Q: The starting design is an antibody Fv against a fibronectin type-III domain of rat receptor-type tyrosine-protein phosphatase C.

Target: RPGKVNGMKTSRASDNSINVTCNSPYEINGPEARYILEVKSGGSLVKTFNQSTCKFVVDNLYYSTDYEFLVYFYNGEYLGDPEIKPQSTSYNS

Starting design: VH: QVKLVESGGGVVQPGRSLRLSCEASGFTLSSYDMHWVRQAPGKGLEWVAVILSKNNLKYYADSVKGRFTISRDNSKNTVFMQMDSLRAEDTAVYYCHRDKKTSYRYFDYWGQGTLVTVSS VL: DIQMTQSPSTLSASVGDRVTITCRASQFLLFRLAWYQQKPGKAPKLLIYKAKKLESGVPSRFSGSGSETHFTLTISSLQPDDVATYYCQEDTSLERTFGQGTKVEIK

Backbone model:
Amino acid sequence: RPGKVNGMKTSRASDNSINVTCNSPYEINGPEARYILEVKSGGSLVKTFNQSTCKFVVDNLYYSTDYEFLVYFYNGEYLGDPEIKPQSTSYNS
Amino acid sequence: QVKLVESGGGVVQPGRSLRLSCEASGFTLSSYDMHWVRQAPGKGLEWVAVILSKNNLKYYADSVKGRFTISRDNSKNTVFMQMDSLRAEDTAVYYCHRDKKTSYRYFDYWGQGTLVTVSS
Amino acid sequence: DIQMTQSPSTLSASVGDRVTITCRASQFLLFRLAWYQQKPGKAPKLLIYKAKKLESGVPSRFSGSGSETHFTLTISSLQPDDVATYYCQEDTSLERTFGQGTKVEIK
């Protein structure tokens, strides 16, 4: 199984969008490298993204709202445990 | 026993409104995201709307945005959908569903649905 | 948005035949796929979730395969009770996309 991603960060890109970045895990243990991002609000899965690079822009979010971001690494055979970061959106200005 | 009972369907003219109800029993409504899914006669399934359990955020299919409003009353264990500006393409059987907030989300219990017919 | 394409649209087979229905996603799902069975006049019934897991009470002749974008539902030996329309559904977001359906008939 692959390890957790490293250096995961979340930041606001705008009032209703959030950037998520990370680096590969130390242990990949498989033939592929894909990053899976899950976006949750109140424990509910809102959106899922799937990319070969760990750079995500999540837009069209509600303002003034708490979200959780979960990044998994998929090595082509197994999905690793996620790193989890909370991030909220700002007030609609 | 988990049970979902949809009601409020009927025959209406284009441009009119209807309000659907979904009465839940056998589980606490406030613990689940609640969805509406519809099926036009002889056609496939189409997701319509959801209201989230914790924060009451609402999401809609593009085909109904601005015309339909999902809501809930947890004290009555009931979900509603207000359907305004109805069109012929809204003709369908409407089902409500609960959604577990797990990694894998599927519709495990289906009621009989309620039929909405939009025709002149 | 995700496109979910089922094939074939209609399938006729004899009792006892092995039946395979396919579902292709325009995006990577990573096991986030369910299969439903709908008999005429009835609400759909969940058969398979997580692409491969049988729901409780579903006969073992049903199986699912796939992990990424290409998924199959297989009935190892078709029975009269299996006459129905079958739908795949992805669950990668709040908005769920269903395939257009595959009607299975007995010859």

How does it sit?

A: Every structure and binding outcome here is computed, not measured. Numbering runs sequentially along each chain; binder residues carry HC (heavy chain) or LC (light chain), and unmarked residues are the target's. The HC loops cover Ser41 through Ser44, Val46 and Tyr62. The LC pairs backbones with the strand bearing Val46 and Thr48, forms a salt bridge to Glu38, and rests against Tyr74.

Q: The first round changes HC serine 53 to aspartate, HC leucine 57 to methionine, LC leucine 30 to isoleucine and LC serine 93 to asparagine. The serines touch little, HC Leu57 meets Tyr62, and LC Leu30 meets Ile36, Tyr74 and Leu79. Would you expect a looser hold?

A: Yes, the predicted hold is far looser. HC Met57 and LC Asn93 add contacts, but LC Ile30 loses Leu79. HC Asp53 brings an apparently unpaired charge near Gly42, which may be costly.

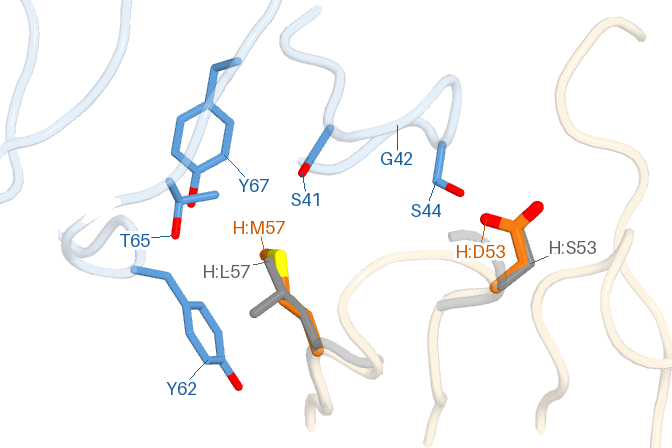
HC leucine 57 to methionine and HC serine 53 to aspartate near Ser44 and Tyr62, with old side chains gray, new ones orange and target residues blue. In every panel, a dashed line is a polar contact in that particular model; the discussion ignores those that don't recur across predictions.

Q: Take HC leucine 52 to glutamine, HC leucine 57 to isoleucine and HC tyrosine 59 to asparagine. The originals cover Ser44, Val46 and Tyr62. Does binding strengthen?

A: No, predicted binding is far weaker, with no reliable pose. Stripping away nonpolar surface may be responsible.

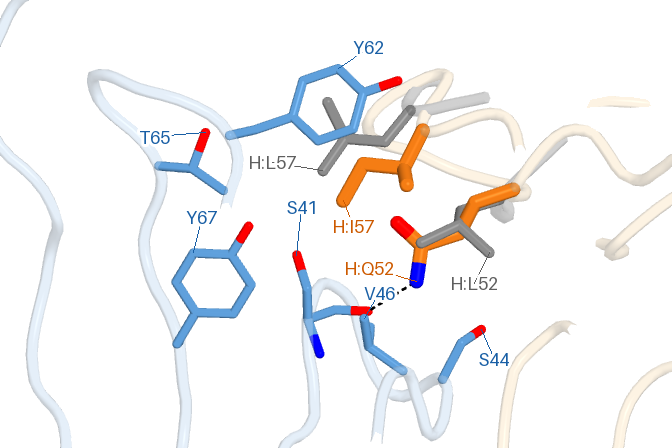
HC leucine 52 to glutamine and HC leucine 57 to isoleucine, with Ser44, Val46 and Tyr62.

Q: Now LC leucine 33 to valine, LC threonine 92 to phenylalanine, LC serine 93 to aspartate and LC leucine 94 to alanine. The first has no steady contact; the others line Leu45 through Thr48. Could this cost some grip?

A: No, the modelled grip tightens, making this the parent, the design that further edits build on. LC Phe92 lies against Thr48, LC Asp93 meets Lys47, and LC Ala94 keeps the backbone bond to Val46. HC Ser53 also gains a hydrogen bond to Ser44. Added packing and complementary charge plausibly help.

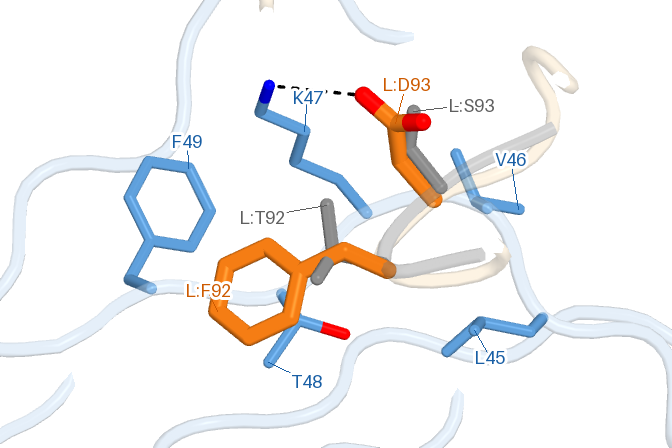
LC threonine 92 to phenylalanine and LC serine 93 to aspartate beside Lys47 and Thr48.

Q: Consider HC asparagine 55 to threonine, HC leucine 57 to isoleucine, LC phenylalanine 28 to glycine and LC aspartate 93 to glutamine. In order, the originals contact Ser41; Tyr62, Thr65 and Tyr67; Ile36, Asn50 and Tyr74; and Lys47. Is affinity better than the parent's?

A: No, predicted affinity is about equal, so the parent stays. Packing shrinks at HC 57 and LC 28, perhaps offset by new hydrogen bonds to Asn50 and contacts with Leu45 and Phe49.

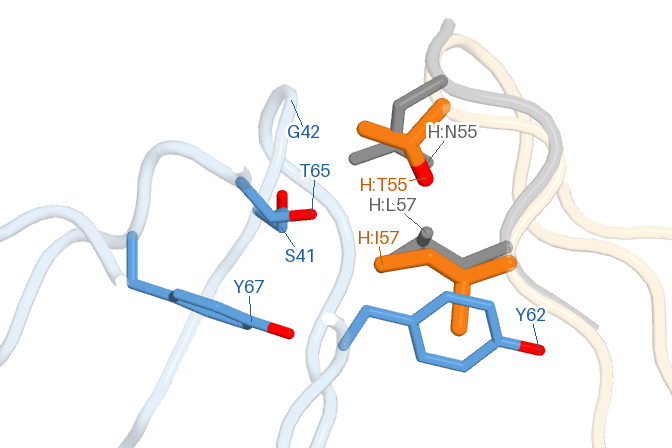
HC leucine 57 to isoleucine and HC asparagine 55 to threonine near Ser41 and Tyr62.

Q: How does the design fare with HC aspartate 33 to tyrosine, HC asparagine 55 to leucine and HC tyrosine 59 to methionine? The first two hydrogen-bond to Ser44 and Ser41; the third touches Val46 and Tyr62.

A: It is predicted to fare far worse. Its placement is uncertain, so crowding of Ser44 by the new tyrosine is only a guess.

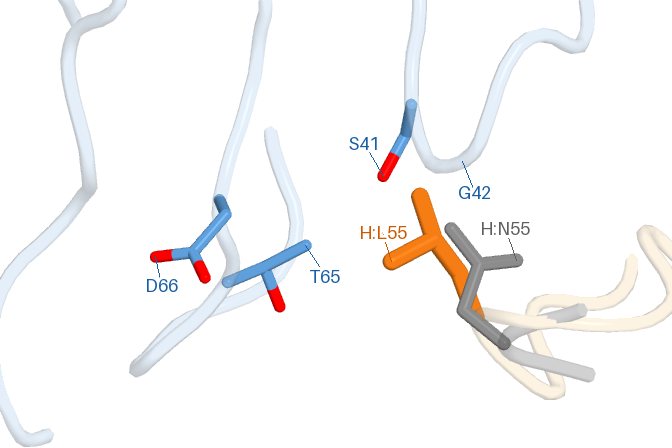
HC asparagine 55 to leucine near Ser41 and Asp66, with the variant laid onto the parent's pose.

Q: Next come HC leucine 52 to tryptophan, LC arginine 32 to leucine and LC phenylalanine 92 to tryptophan, which touch Ser44, Glu38 and Thr48 respectively. Would you expect the hold to loosen?

A: Yes, the computed hold loosens greatly. Both tryptophans reach more of the target, but LC Leu32 cannot form the Glu38 salt bridge. That loss, or the added bulk, may outweigh the gains.

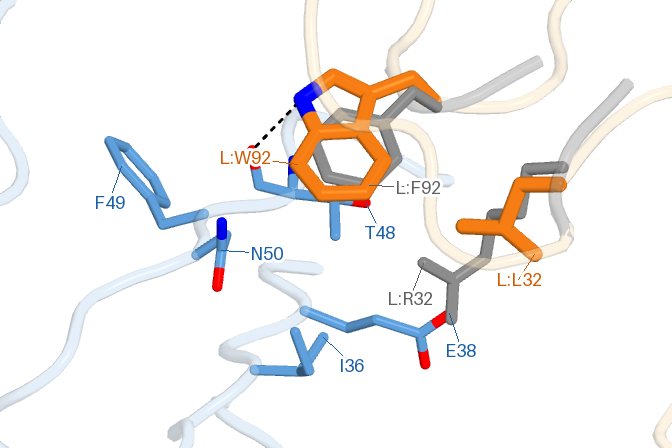
LC phenylalanine 92 to tryptophan and LC arginine 32 to leucine near Glu38 and Thr48.

Q: What about HC leucine 52 to alanine, HC lysine 54 to arginine, LC phenylalanine 28 to valine and LC aspartate 93 to serine? These sit against Ser44, Gly42, the Tyr74 patch and Lys47. Is binding stronger?

A: No, it is expected to be much weaker. No dependable pose emerges, so contacts cannot explain why.

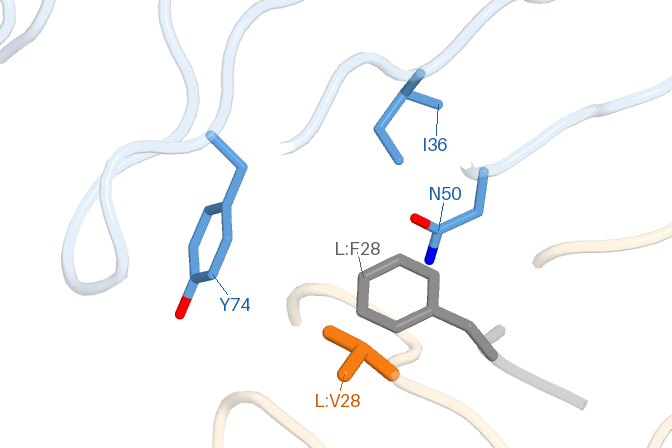
LC phenylalanine 28 to valine, with Ile36, Asn50 and Tyr74.

Q: This round has HC lysine 100 to tyrosine, HC threonine 102 to lysine and LC arginine 32 to lysine. Only the arginine has a steady partner, Glu38. Could the grip suffer?

A: No, the predicted grip tightens, and this becomes the parent. LC Lys32 keeps the salt bridge and adds Thr48. HC Lys102 hydrogen-bonds to the Gly42 backbone and lies along Gly43 and Ser44, while HC Tyr100 makes no lasting contact. Glycines leave backbone accessible, which probably suits lysine's long reach.

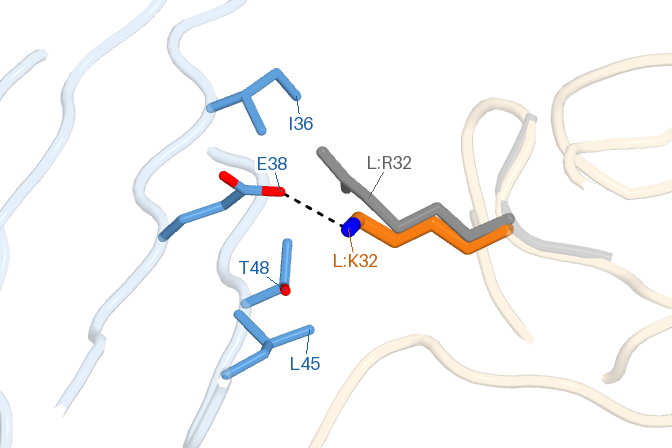
LC arginine 32 to lysine beside Glu38 and Thr48.

Q: Then HC leucine 52 to serine, HC asparagine 55 to lysine and HC lysine 102 to tyrosine, all touching the Ser41 to Ser44 turn. Does affinity beat the parent's?

A: No, predicted affinity is far poorer. HC Lys55 gains a salt bridge to Asp66, but HC Ser52 only grazes Ser44 and HC Tyr102 lacks the Gly42 bond. Holding the turn seems to matter more.

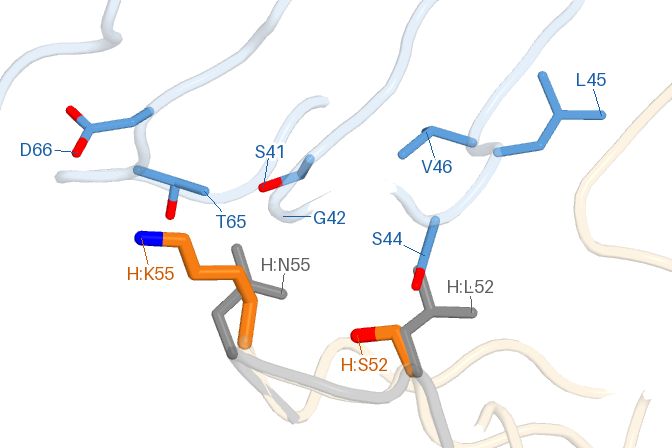
HC asparagine 55 to lysine and HC leucine 52 to serine near Ser41, Ser44 and Asp66.

Q: How do HC leucine 57 to valine, LC leucine 30 to tyrosine and LC lysine 32 to histidine fare? The originals meet the Tyr62 patch, Tyr74 with Leu79, and Glu38.

A: Far worse in the prediction, which settles on no clear pose. Histidine, shorter and mostly neutral, is probably a poor partner for Glu38.

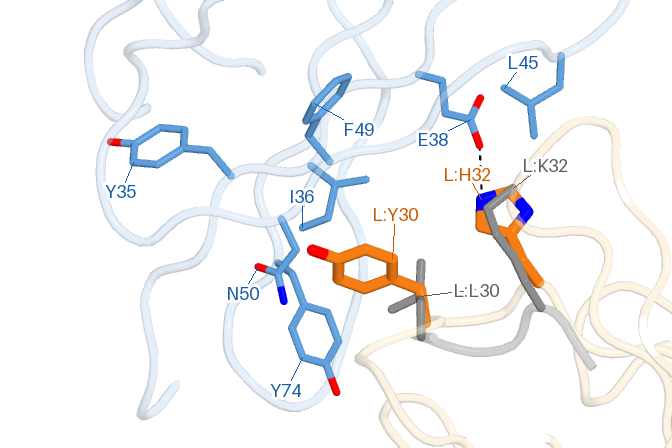
LC leucine 30 to tyrosine and LC lysine 32 to histidine, with Ile36, Glu38 and Tyr74.

Q: Take HC lysine 54 to tyrosine, HC lysine 58 to aspartate and HC lysine 102 to histidine. HC Lys58 bonds to Tyr62 through its backbone; the others contact Gly42. Would the hold loosen?

A: Yes, the modelled hold loosens. HC Tyr54 keeps Gly42 and HC Asp58 adds a bond to Tyr62, but HC His102 disengages and LC Phe92 loses its backbone pairing with Thr48. Those losses likely dominate.

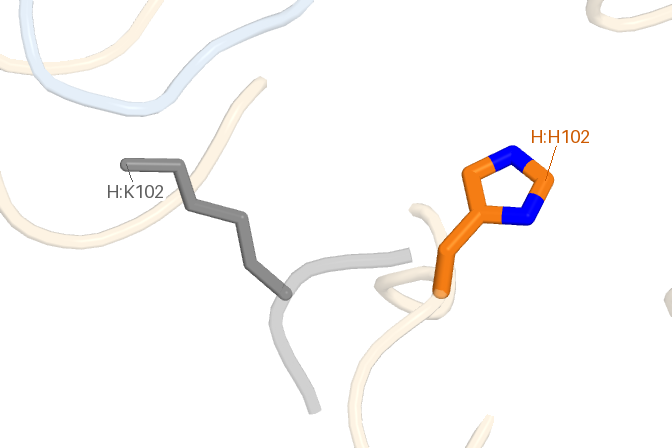
HC lysine 102 to histidine, with the parent laid onto the new pose and no target residue near enough to draw.

Q: Now HC asparagine 55 to tyrosine, HC lysine 101 to alanine and LC glutamate 55 to glutamine. The asparagine bonds to Ser41, the lysine brushes Leu45, and the glutamate has no steady partner. Does this strengthen binding?

A: Yes, predicted binding strengthens, giving a new parent. HC Tyr55 rests on Ser41 and Gly42, so a ring may suit this turn. The other new residues make no steady contact, though indirect effects remain possible.

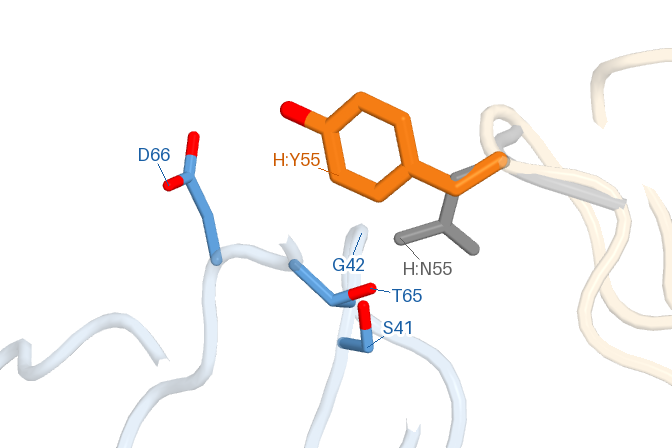
HC asparagine 55 to tyrosine beside Ser41 and Gly42.

Q: Could HC aspartate 33 to glutamine, HC leucine 57 to valine and LC phenylalanine 28 to asparagine cost grip? The originals engage Ser44, the Tyr62 patch and the Tyr74 patch.

A: Yes, the computed grip loosens sharply. HC Gln33 still bonds to Ser44, but HC Val57 reaches only Tyr62 and LC Asn28 just skims Asn50. Similar trimming is tolerated in round four, so the lost charge or different compensating contacts may matter.

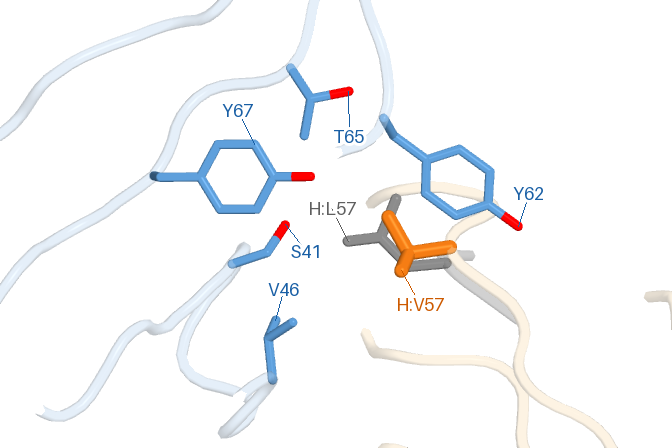
HC leucine 57 to valine near Tyr62, Thr65 and Tyr67.

Q: Consider HC leucine 57 to isoleucine and LC phenylalanine 28 to serine, on those same patches, plus LC aspartate 91 to serine, which grazes Leu45. Is affinity better?

A: No, expected affinity is poorer. HC Ile57 keeps only Tyr62, LC Ser28 trades its packing for a bond to Asn50, and LC Ser91 still grazes Leu45. HC Tyr55 also shifts off the turn, which may contribute.

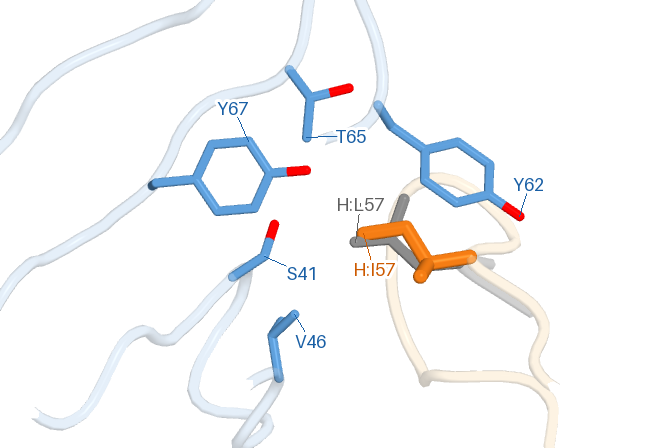
HC leucine 57 to isoleucine near Tyr62, Thr65 and Tyr67.

Q: How do HC leucine 52 to glycine, HC leucine 57 to phenylalanine and HC tyrosine 59 to asparagine fare? Together the originals cover Ser44, Val46 and the Tyr62 patch.

A: They are predicted to fare far worse. HC Phe57 reaches Val46 and Tyr62, but HC Gly52 hardly meets Ser44 and HC Asn59 loses contact. One ring apparently cannot replace that much packing.

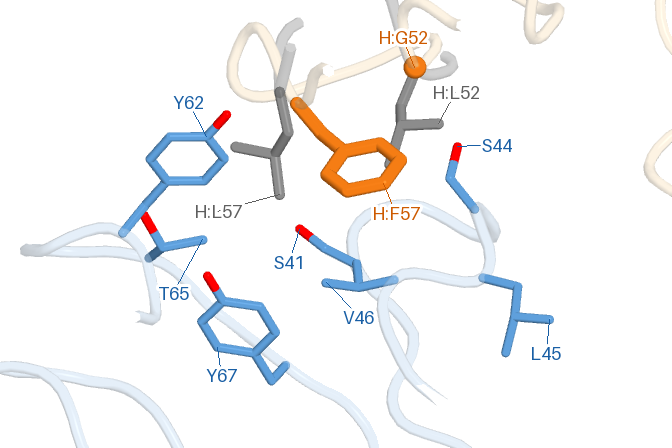
HC leucine 57 to phenylalanine and HC leucine 52 to glycine near Ser44, Val46 and Tyr62.

Q: Which design comes out best?

A: The one carrying the edits of rounds three, eight and twelve. It is predicted to bind far better than the start, with a confidently modelled interface.

Final design: VH: QVKLVESGGGVVQPGRSLRLSCEASGFTLSSYDMHWVRQAPGKGLEWVAVILSKYNLKYYADSVKGRFTISRDNSKNTVFMQMDSLRAEDTAVYYCHRDYAKSYRYFDYWGQGTLVTVSS VL: DIQMTQSPSTLSASVGDRVTITCRASQFLLFKVAWYQQKPGKAPKLLIYKAKKLQSGVPSRFSGSGSETHFTLTISSLQPDDVATYYCQEDFDAERTFGQGTKVEIK

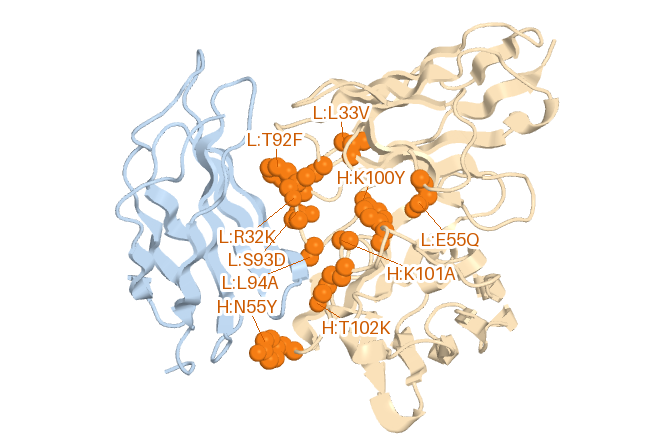
The final complex, with the target pale blue, the binder pale orange and side chains that differ from the start as orange spheres.

Q: What does this target want from a binder?

A: The edits come in groups, so individual preferences are inferences. Around the Ser41 to Ser44 turn, the predictions favor hydrogen bonds from HC Asp33, HC Ser53 and HC Lys102, with packing from HC Leu52 and HC Tyr55. They favor nonpolar cover from HC Leu57 and HC Tyr59 around Tyr62, and from LC Phe28 and LC Leu30 around Tyr74, though HC 57 and LC 28 can sometimes vary. Glu38 suits a long positive side chain at LC 32, and the Val46 to Thr48 strand suits backbone pairing from aromatic LC Phe92 and small LC Ala94.

The predictions argue against replacing HC Asp33, HC Leu52 or HC Tyr59, removing the charge at LC 32, or giving up HC Lys102, even when new contacts appear elsewhere.